Changing a helical minibinder against a YokE-like PH domain

The surface covered by the binder was a patch of β-strands and flanking loops on a YokE-like PH domain-containing protein from Lachnospiraceae. It offered a mix of hydrophobic side chains, serines and lysines, with the target's N-terminal helix at one end.

Target sequence: MNLEKMEKQLYSDKFLDEKNNYIYASLSNKIGGLIGSVKGLVLLSVYEDILYIHRANIDNSYGKQLAKIYIPNMKNIQGKAGLFGGKFSFKYEGQEYKFKLSSKAGKFVDFFVK

Starting binder, 65 residues: DKELERKIEAAYKIFLRRNRKLMREVLKNDLGPDELEEAILDFMLIYIDFQNEVEEIIKKWKKSQ

A model of the two together, with the target as the first chain:
């Protein structure tokens, strides 16, 4: 699946809208989530007030929904973006989520961290 | 097209540089299984970045035609 087809699928499935962003990321035990059973490549996307986390594949496609996060209830939001990556973390319903972000993370991080 | 080829080659050189840096870090350290898995994920993100950059370069080139 190419990137354009993936983006269209996110819009169609209502996991992304025109006002919001997505980014590829990874979860690992070393990044320190309390959700240690949810590791690997993921796709983060925002539709309205919801942050969706899906399993991501190396071919840009996405699969199983791993989390559905109501953004106003996120706690301890932190993020830092560089040219070639970034870090993003928060707590939600007693769980800690930590990610390494892919390149060009600025818009995604800026949405959450002002 | 020479400009298209130049831009893709530049993206590929960045990809190779990032891979070599990560590989040197992996080889320098005595990594356990969890650390190796994290390194594999880092390699995968570097690859995704490269693929997406190439797709963006081609998309912009097609629009300029």
């Amino acid at each position: 699946m190419n990137l354009e087809k993936m983006e269209k699928q996110l819009y169609s499935d209502k996991f992304l809208d025109e006002k919001n962003n997505y980014i590829y990321a990874s979860l690992s035990n070393k990044i320190g989530g309390l959700i240690g059973s949810v590791k690997g490549l993921v796709l983060l996307s925002v539709y309205e007030d919801i942050l969706y986390i899906h399993r991501a594949n190396i071919d840009n496609s996405y699969g199983k929904q791993l989390a559905k996060i109501y953004i106003p209830n996120m706690k301890n939001i932190q993020g830092k973006a560089g040219l070639f990556g970034g870090k993003f973390s928060f707590k939600y319903e007693g769980q800690e989520y930590k990610f390494k972000l892919s390149s060009k993370a600025g818009k995604f991080v800026d949405f959450f961290v002002k | 097209d020479k400009e298209l080829e130049r831009k893709i080659e530049a993206a590929y050189k960045i990809f190779l540089r990032r891979n070599r840096k990560l590989m040197r870090e992996v080889l320098k350290n005595d990594l356990g299984p969890d650390e190796l898995e994290e390194a594999i994920l880092d390699f995968m993100l570097i690859y995704i970045d490269f693929q997406n950059e190439v797709e963006e370069i081609i998309k912009k080139w097609k629009k300029s035609q």

The binder laid its second helix across this patch, with its L41, M44, L45 and I48 in the middle, while its first helix reached target F84. All structures here were computer models, and every effect on binding was predicted from them rather than measured. Each trial was made on, and compared with, the best design so far, called the template. Changes always refer to binder residues.

1. K62R changed a lysine near the end of helix 2 that had no lasting contact with the target. Seemingly, the variant's predicted affinity was about the same as the template's. The arginine found no partner either, so exchanging one positive side chain for another probably mattered little here. The starting design remained the template.

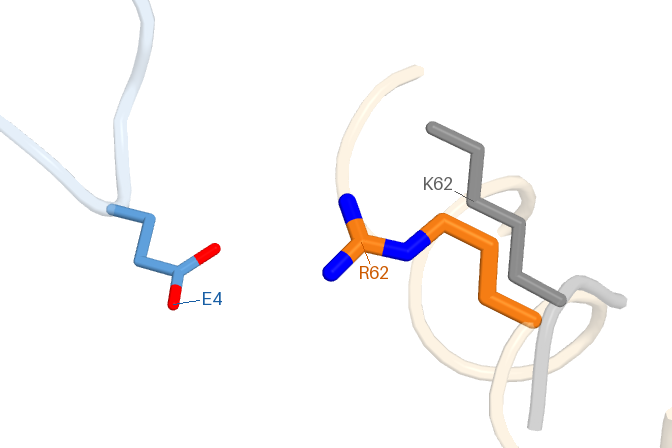
K62R is shown near target E4, with the old side chain in gray, the new one in orange and the target residue in blue. The close-ups each come from a single predicted structure, whose polar contacts are dashed; only those that persist from model to model count as bonds in the text.

2. E37A and D49N removed two charges from helix 2. E37 had formed a salt bridge with target K39, while D49 had rested against target S102 and S103, hydrogen bonding to the latter's backbone and side chain. The pair appeared severely detrimental to predicted binding and was dropped. The variant could not be placed reliably on the target, leaving no new contacts to read. Losing two acids that faced a lysine-rich surface was a plausible cause, though their shares could not be separated.

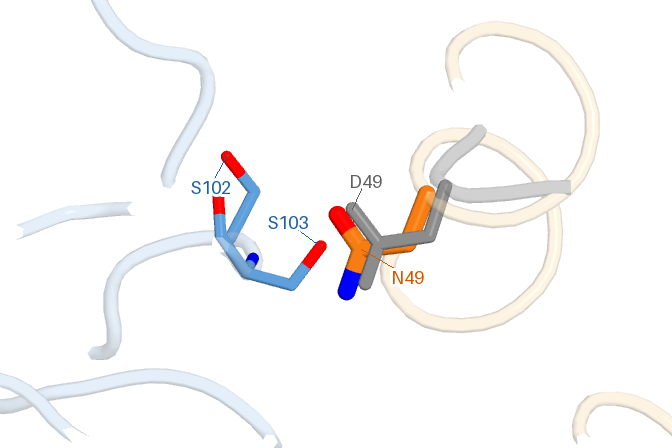
D49N is shown with target S102 and S103.

3. R17I replaced a helix 1 arginine that grazed target F84, and D42Q replaced a helix 2 aspartate salt-bridged to target K100. After these changes, the binder was predicted to hold the target more loosely than the template did, so neither was kept. I17 made no stable contact, and Q42 still lay against K100 but without the charge pairing. Binder L45 also shifted from target S26 and K100 toward Y24. The lost salt bridge seemed the likeliest cost.

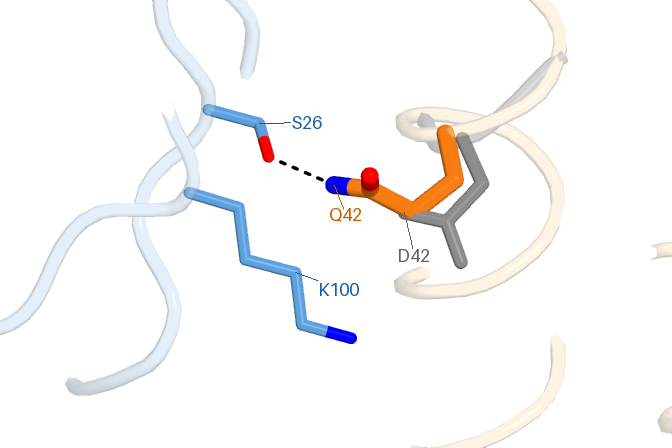
D42Q is shown with target S26 and K100.

4. R18N and L41F changed one residue in each helix. R18 had leaned on target F84 and hydrogen bonded to its backbone, and binder L41 had sat over target S26 and G40. The computed verdict was a probable impairment, and the template stayed. N18 only brushed F84, which binder I14 also let go of, while F41 lay against target K39 and G40. Binder D42 gained a hydrogen bond to target S26, and binder L45 traded target S26 and K100 for Y24 and S102. Asparagine may have been too short to hold the F84 loop, or the ring may have displaced helix 2.

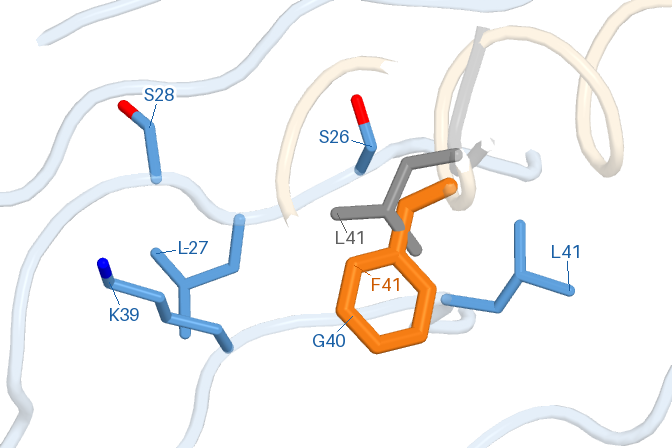
Binder L41F is shown with target residues including S26, K39 and G40.

5. D34H and E38T sat early in helix 2, where D34 had skimmed target K39, and E38 had touched target S28 and formed a salt bridge with K100. The model suggested that they left affinity lower than before, and both were discarded. H34 hydrogen bonded to target K39 and T38 to target N29, while binder L45 lost target S26. The new hydrogen bonds presumably did not repay the removal of two negative charges near target lysines.

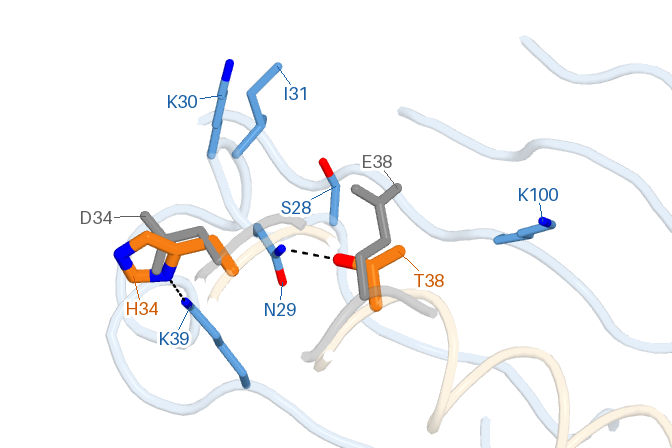
E38T and D34H are shown with target residues including S28, N29, K39 and K100.

6. K59M replaced a lysine late in helix 2 that had no persistent partner on the target. Predicted affinity following this change increased relative to the template. M59 lightly touched target M1 and E4, and binder Q51 gained a hydrogen bond to the backbone of target I58. A flexible, nonpolar side chain may have settled beside the target's N-terminus more easily than a charged one. This variant became the template.

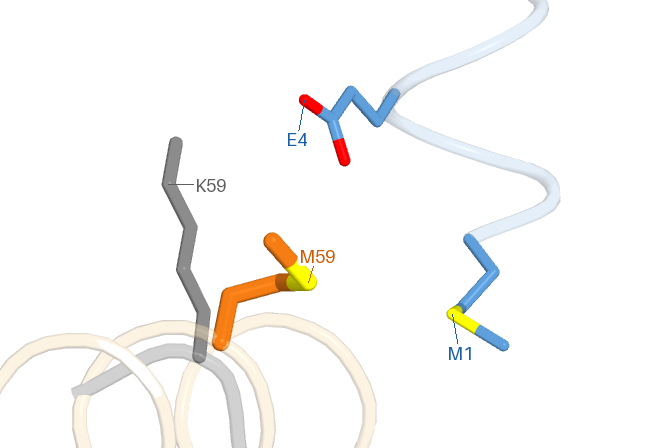
K59M is shown with target M1 and E4.

7. K2P put proline at the start of helix 1, where the lysine had not engaged the target. The variant's computed affinity seemed to match the template's, and the change was not kept. P2 also stayed out of the interface. Proline is usually tolerated in a helix's first turn, which may explain why it cost nothing.

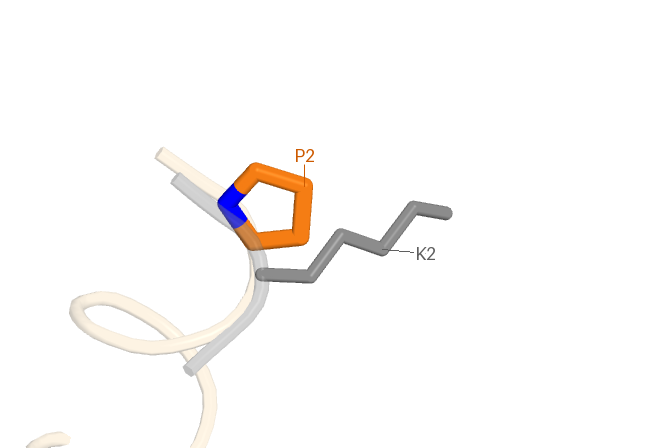
K2P is shown, with no target residue close enough to draw.

8. D34N and D49N turned two helix 2 acids into amides. D34 had only grazed target K39, whereas D49 had fitted against target S102 and S103 and hydrogen bonded to S103. The pair appeared detrimental to modelled binding and was rejected. N34 kept the glancing contact. N49 kept its packing and the bond to the S103 backbone but lost the one to the serine side chain, and binder Q51 lost its bond to target I58. This pointed to a preference for a carboxylate at 49, although the change was not tested alone.

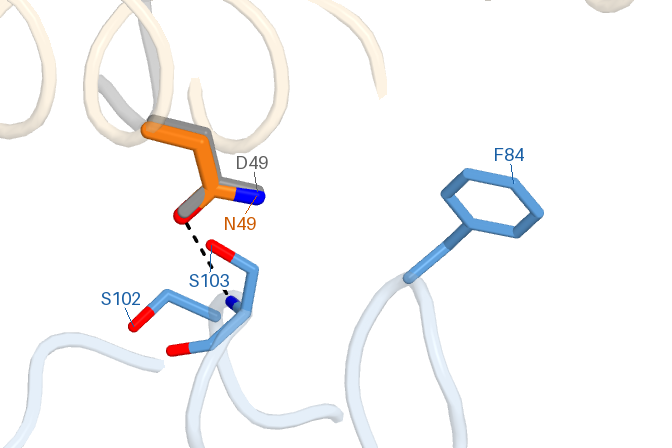
D49N is shown with target F84, S102 and S103.

9. R18P and D42S replaced the arginine that held target F84 and the aspartate that paired with target K100. Afterward, the binder was expected to grip the target far more loosely than the template, which was retained. No dependable binding arrangement emerged. A proline in the middle of helix 1 probably distorted it, and serine could not supply a salt bridge, so either change could have contributed.

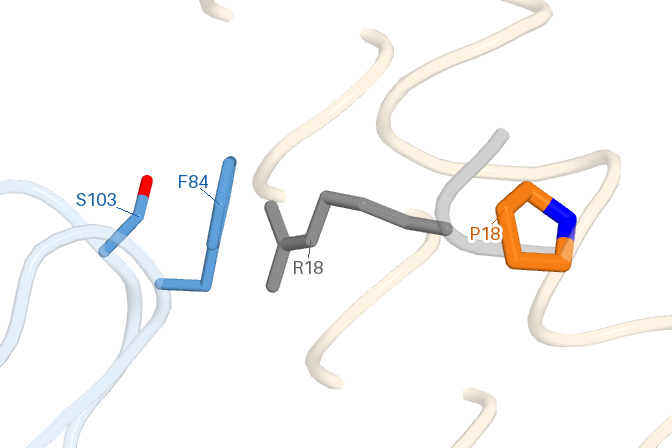
R18P is shown with target F84 and S103.

10. K62R was tried on the template carrying M59, where K62 still lacked a regular target contact. The prediction was a probable wash. R62 just reached target M1, apparently too lightly to matter, and the lysine stayed.

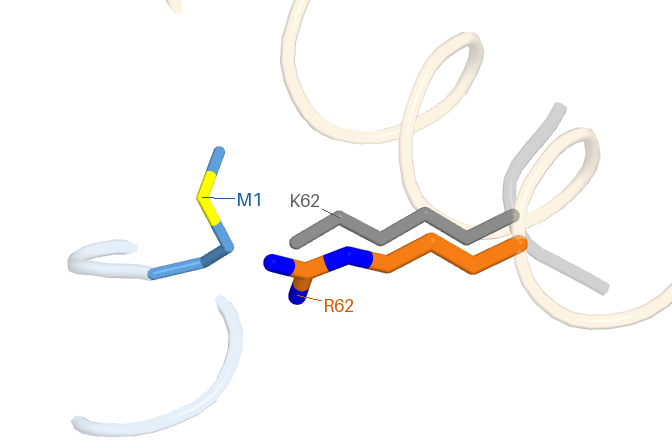
K62R is shown with target M1.

11. E25K reversed a helix 1 charge that lay outside the interface, and E38D shortened a helix 2 acid that, in this template, only skimmed target S28, N29 and K100. The model suggested that they left affinity higher than before. K25 remained unengaged, while D38 settled against target K39 and formed a salt bridge with it. The shorter side chain may have positioned its charge better, though a contribution from E25K could not be excluded. Both changes were carried forward.

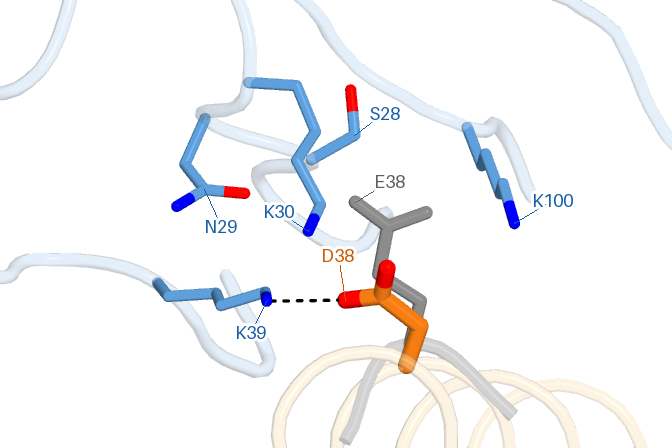
E38D is shown with target S28, N29, K30, K39 and K100.

12. N52I and E56K lay a turn apart on helix 2. N52 had touched target L3 and hydrogen bonded to target N60, and E56 had formed a salt bridge with target K104. Computed affinity following the pair decreased, so the template stood. I52 contacted target L3 and Y24 but could not make the hydrogen bond, K56 merely brushed K104, and binder E55 lost a bond to the backbone of target N2. The added hydrophobic contact probably failed to offset the lost polar bonds and the meeting of like charges.

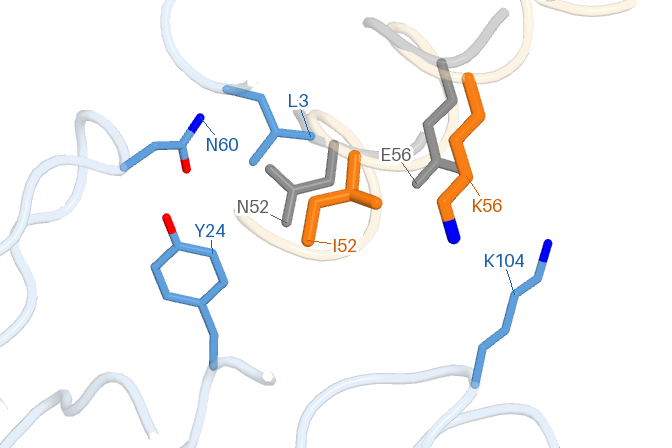
N52I and E56K are shown with target L3, Y24, N60 and K104.

13. D38Y and E53R replaced helix 2 acids that were salt-bridged to target K39 and K104, respectively. Seemingly, the variant's predicted affinity was far below the template's, and it was set aside. Its position on the target was too uncertain to assign contacts. Neither new residue could preserve its salt bridge, and arginine near K104 may have added repulsion.

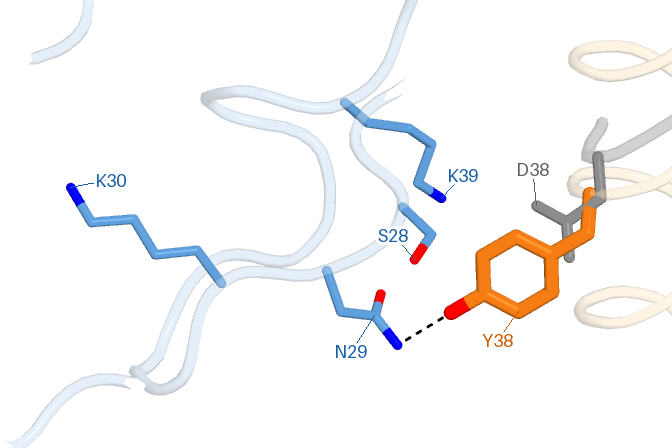
D38Y is shown with target S28, N29, K30 and K39.

14. Q51T and E55D shortened two side chains on helix 2. Q51 had hydrogen bonded to the backbone of target I58, while E55 had lain against target M1 and L3 and bonded to the backbone of target N2, L3 and E4. The pair appeared beneficial to predicted binding and entered the template. T51 only grazed target N60. D55 kept the glutamate's contacts except the bond to E4, and binder M59 now rested against that target residue. A closer fit at the target's N-terminal helix was possible, but with hydrogen bonds lost, the contacts did not clearly explain the gain.

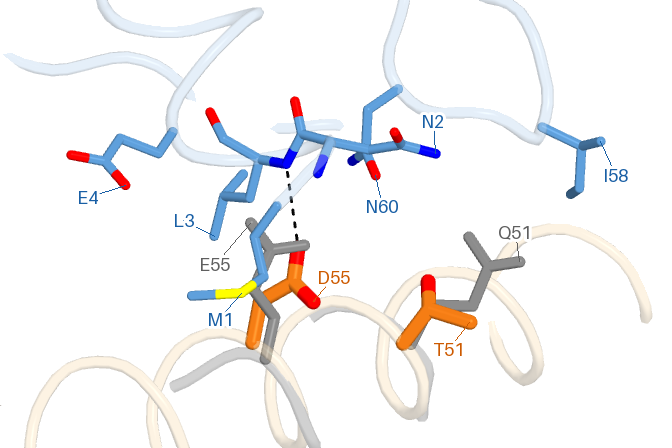
E55D and Q51T are shown with target M1, N2, L3, E4, I58 and N60.

15. D42Y and L45G changed the middle of helix 2, where D42 had paired with target K100 and L45 had nestled among target A25, L41 and K100. The computed result was a probable impairment, and a large one, so neither was kept. No trustworthy complex was obtained. Glycine likely left a hydrophobic gap and weakened the helix, while tyrosine put bulk where a complementary charge had been.

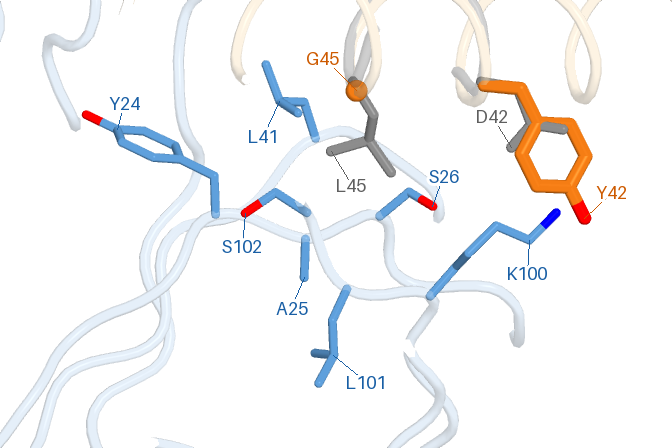
L45G and D42Y are shown laid onto the earlier design's pose, with target residues including A25, L41 and K100.

16. L41Y and I48Y placed two tyrosines on helix 2, where binder L41 had covered target S26 and G40, and I48 had touched target Y24. The model suggested that they left affinity much lower than before, and the template was unchanged. Y41 lay against target K39 and G40. Y48 reached target Y24, L41, N57, I58 and N60 and hydrogen bonded to the N57 backbone. Meanwhile, binder M44 moved from target I58 to target L41, and binder D55 lost its contact with target M1 and its bond to N2. Despite their new contacts, the rings may have pushed the helix out of its seat.

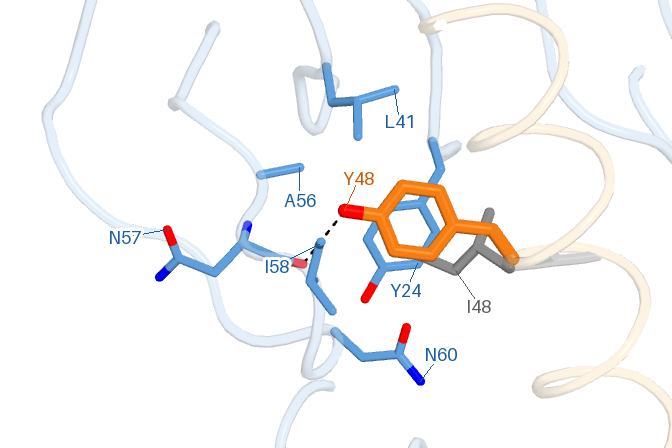
I48Y is shown with target residues including Y24, L41, N57, I58 and N60.

The best design was the one from trial 14, which carried E25K, E38D, Q51T, E55D and K59M. It was predicted to bind far better than the start, and its interface was modelled with confidence.

Final binder: DKELERKIEAAYKIFLRRNRKLMRKVLKNDLGPDELEDAILDFMLIYIDFTNEVDEIIMKWKKSQ

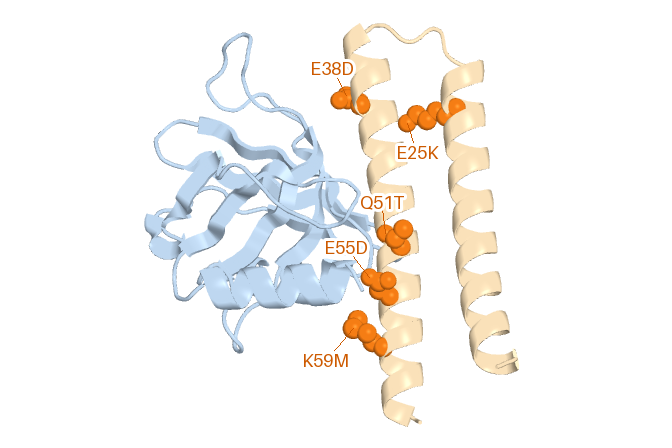
The whole final complex is shown with the target in pale blue, the binder in pale orange and the side chains that differ from the start as orange spheres.

Most changes came in pairs, so preferences at single positions remained inferences. The predictions favored an aliphatic center on helix 2, with binder L41 over target S26 and G40, binder L45 among target A25, L41 and K100, and binder I48 against target Y24. Binder M44 and Y47 covered target I58, while I14 and R18 on helix 1 held target F84.

Around that center they favored acids, with binder D38 facing target K39, D42 facing target K100, E53 and E56 facing target K104, and D49 hydrogen bonding to target S103. Toward the target's N-terminus, the favored binder had a polar N52 bonded to target N60, D55 (introduced with T51) accepting backbone hydrogen bonds, and methionine at 59, the only improvement traced to a single change. Binder positions 2 and 62 were indifferent to what was tried. The predictions disfavored variants that neutralized or reversed the interface acids, put aromatic rings at 41 or 48, replaced R18, or placed proline or glycine in the middle of a helix.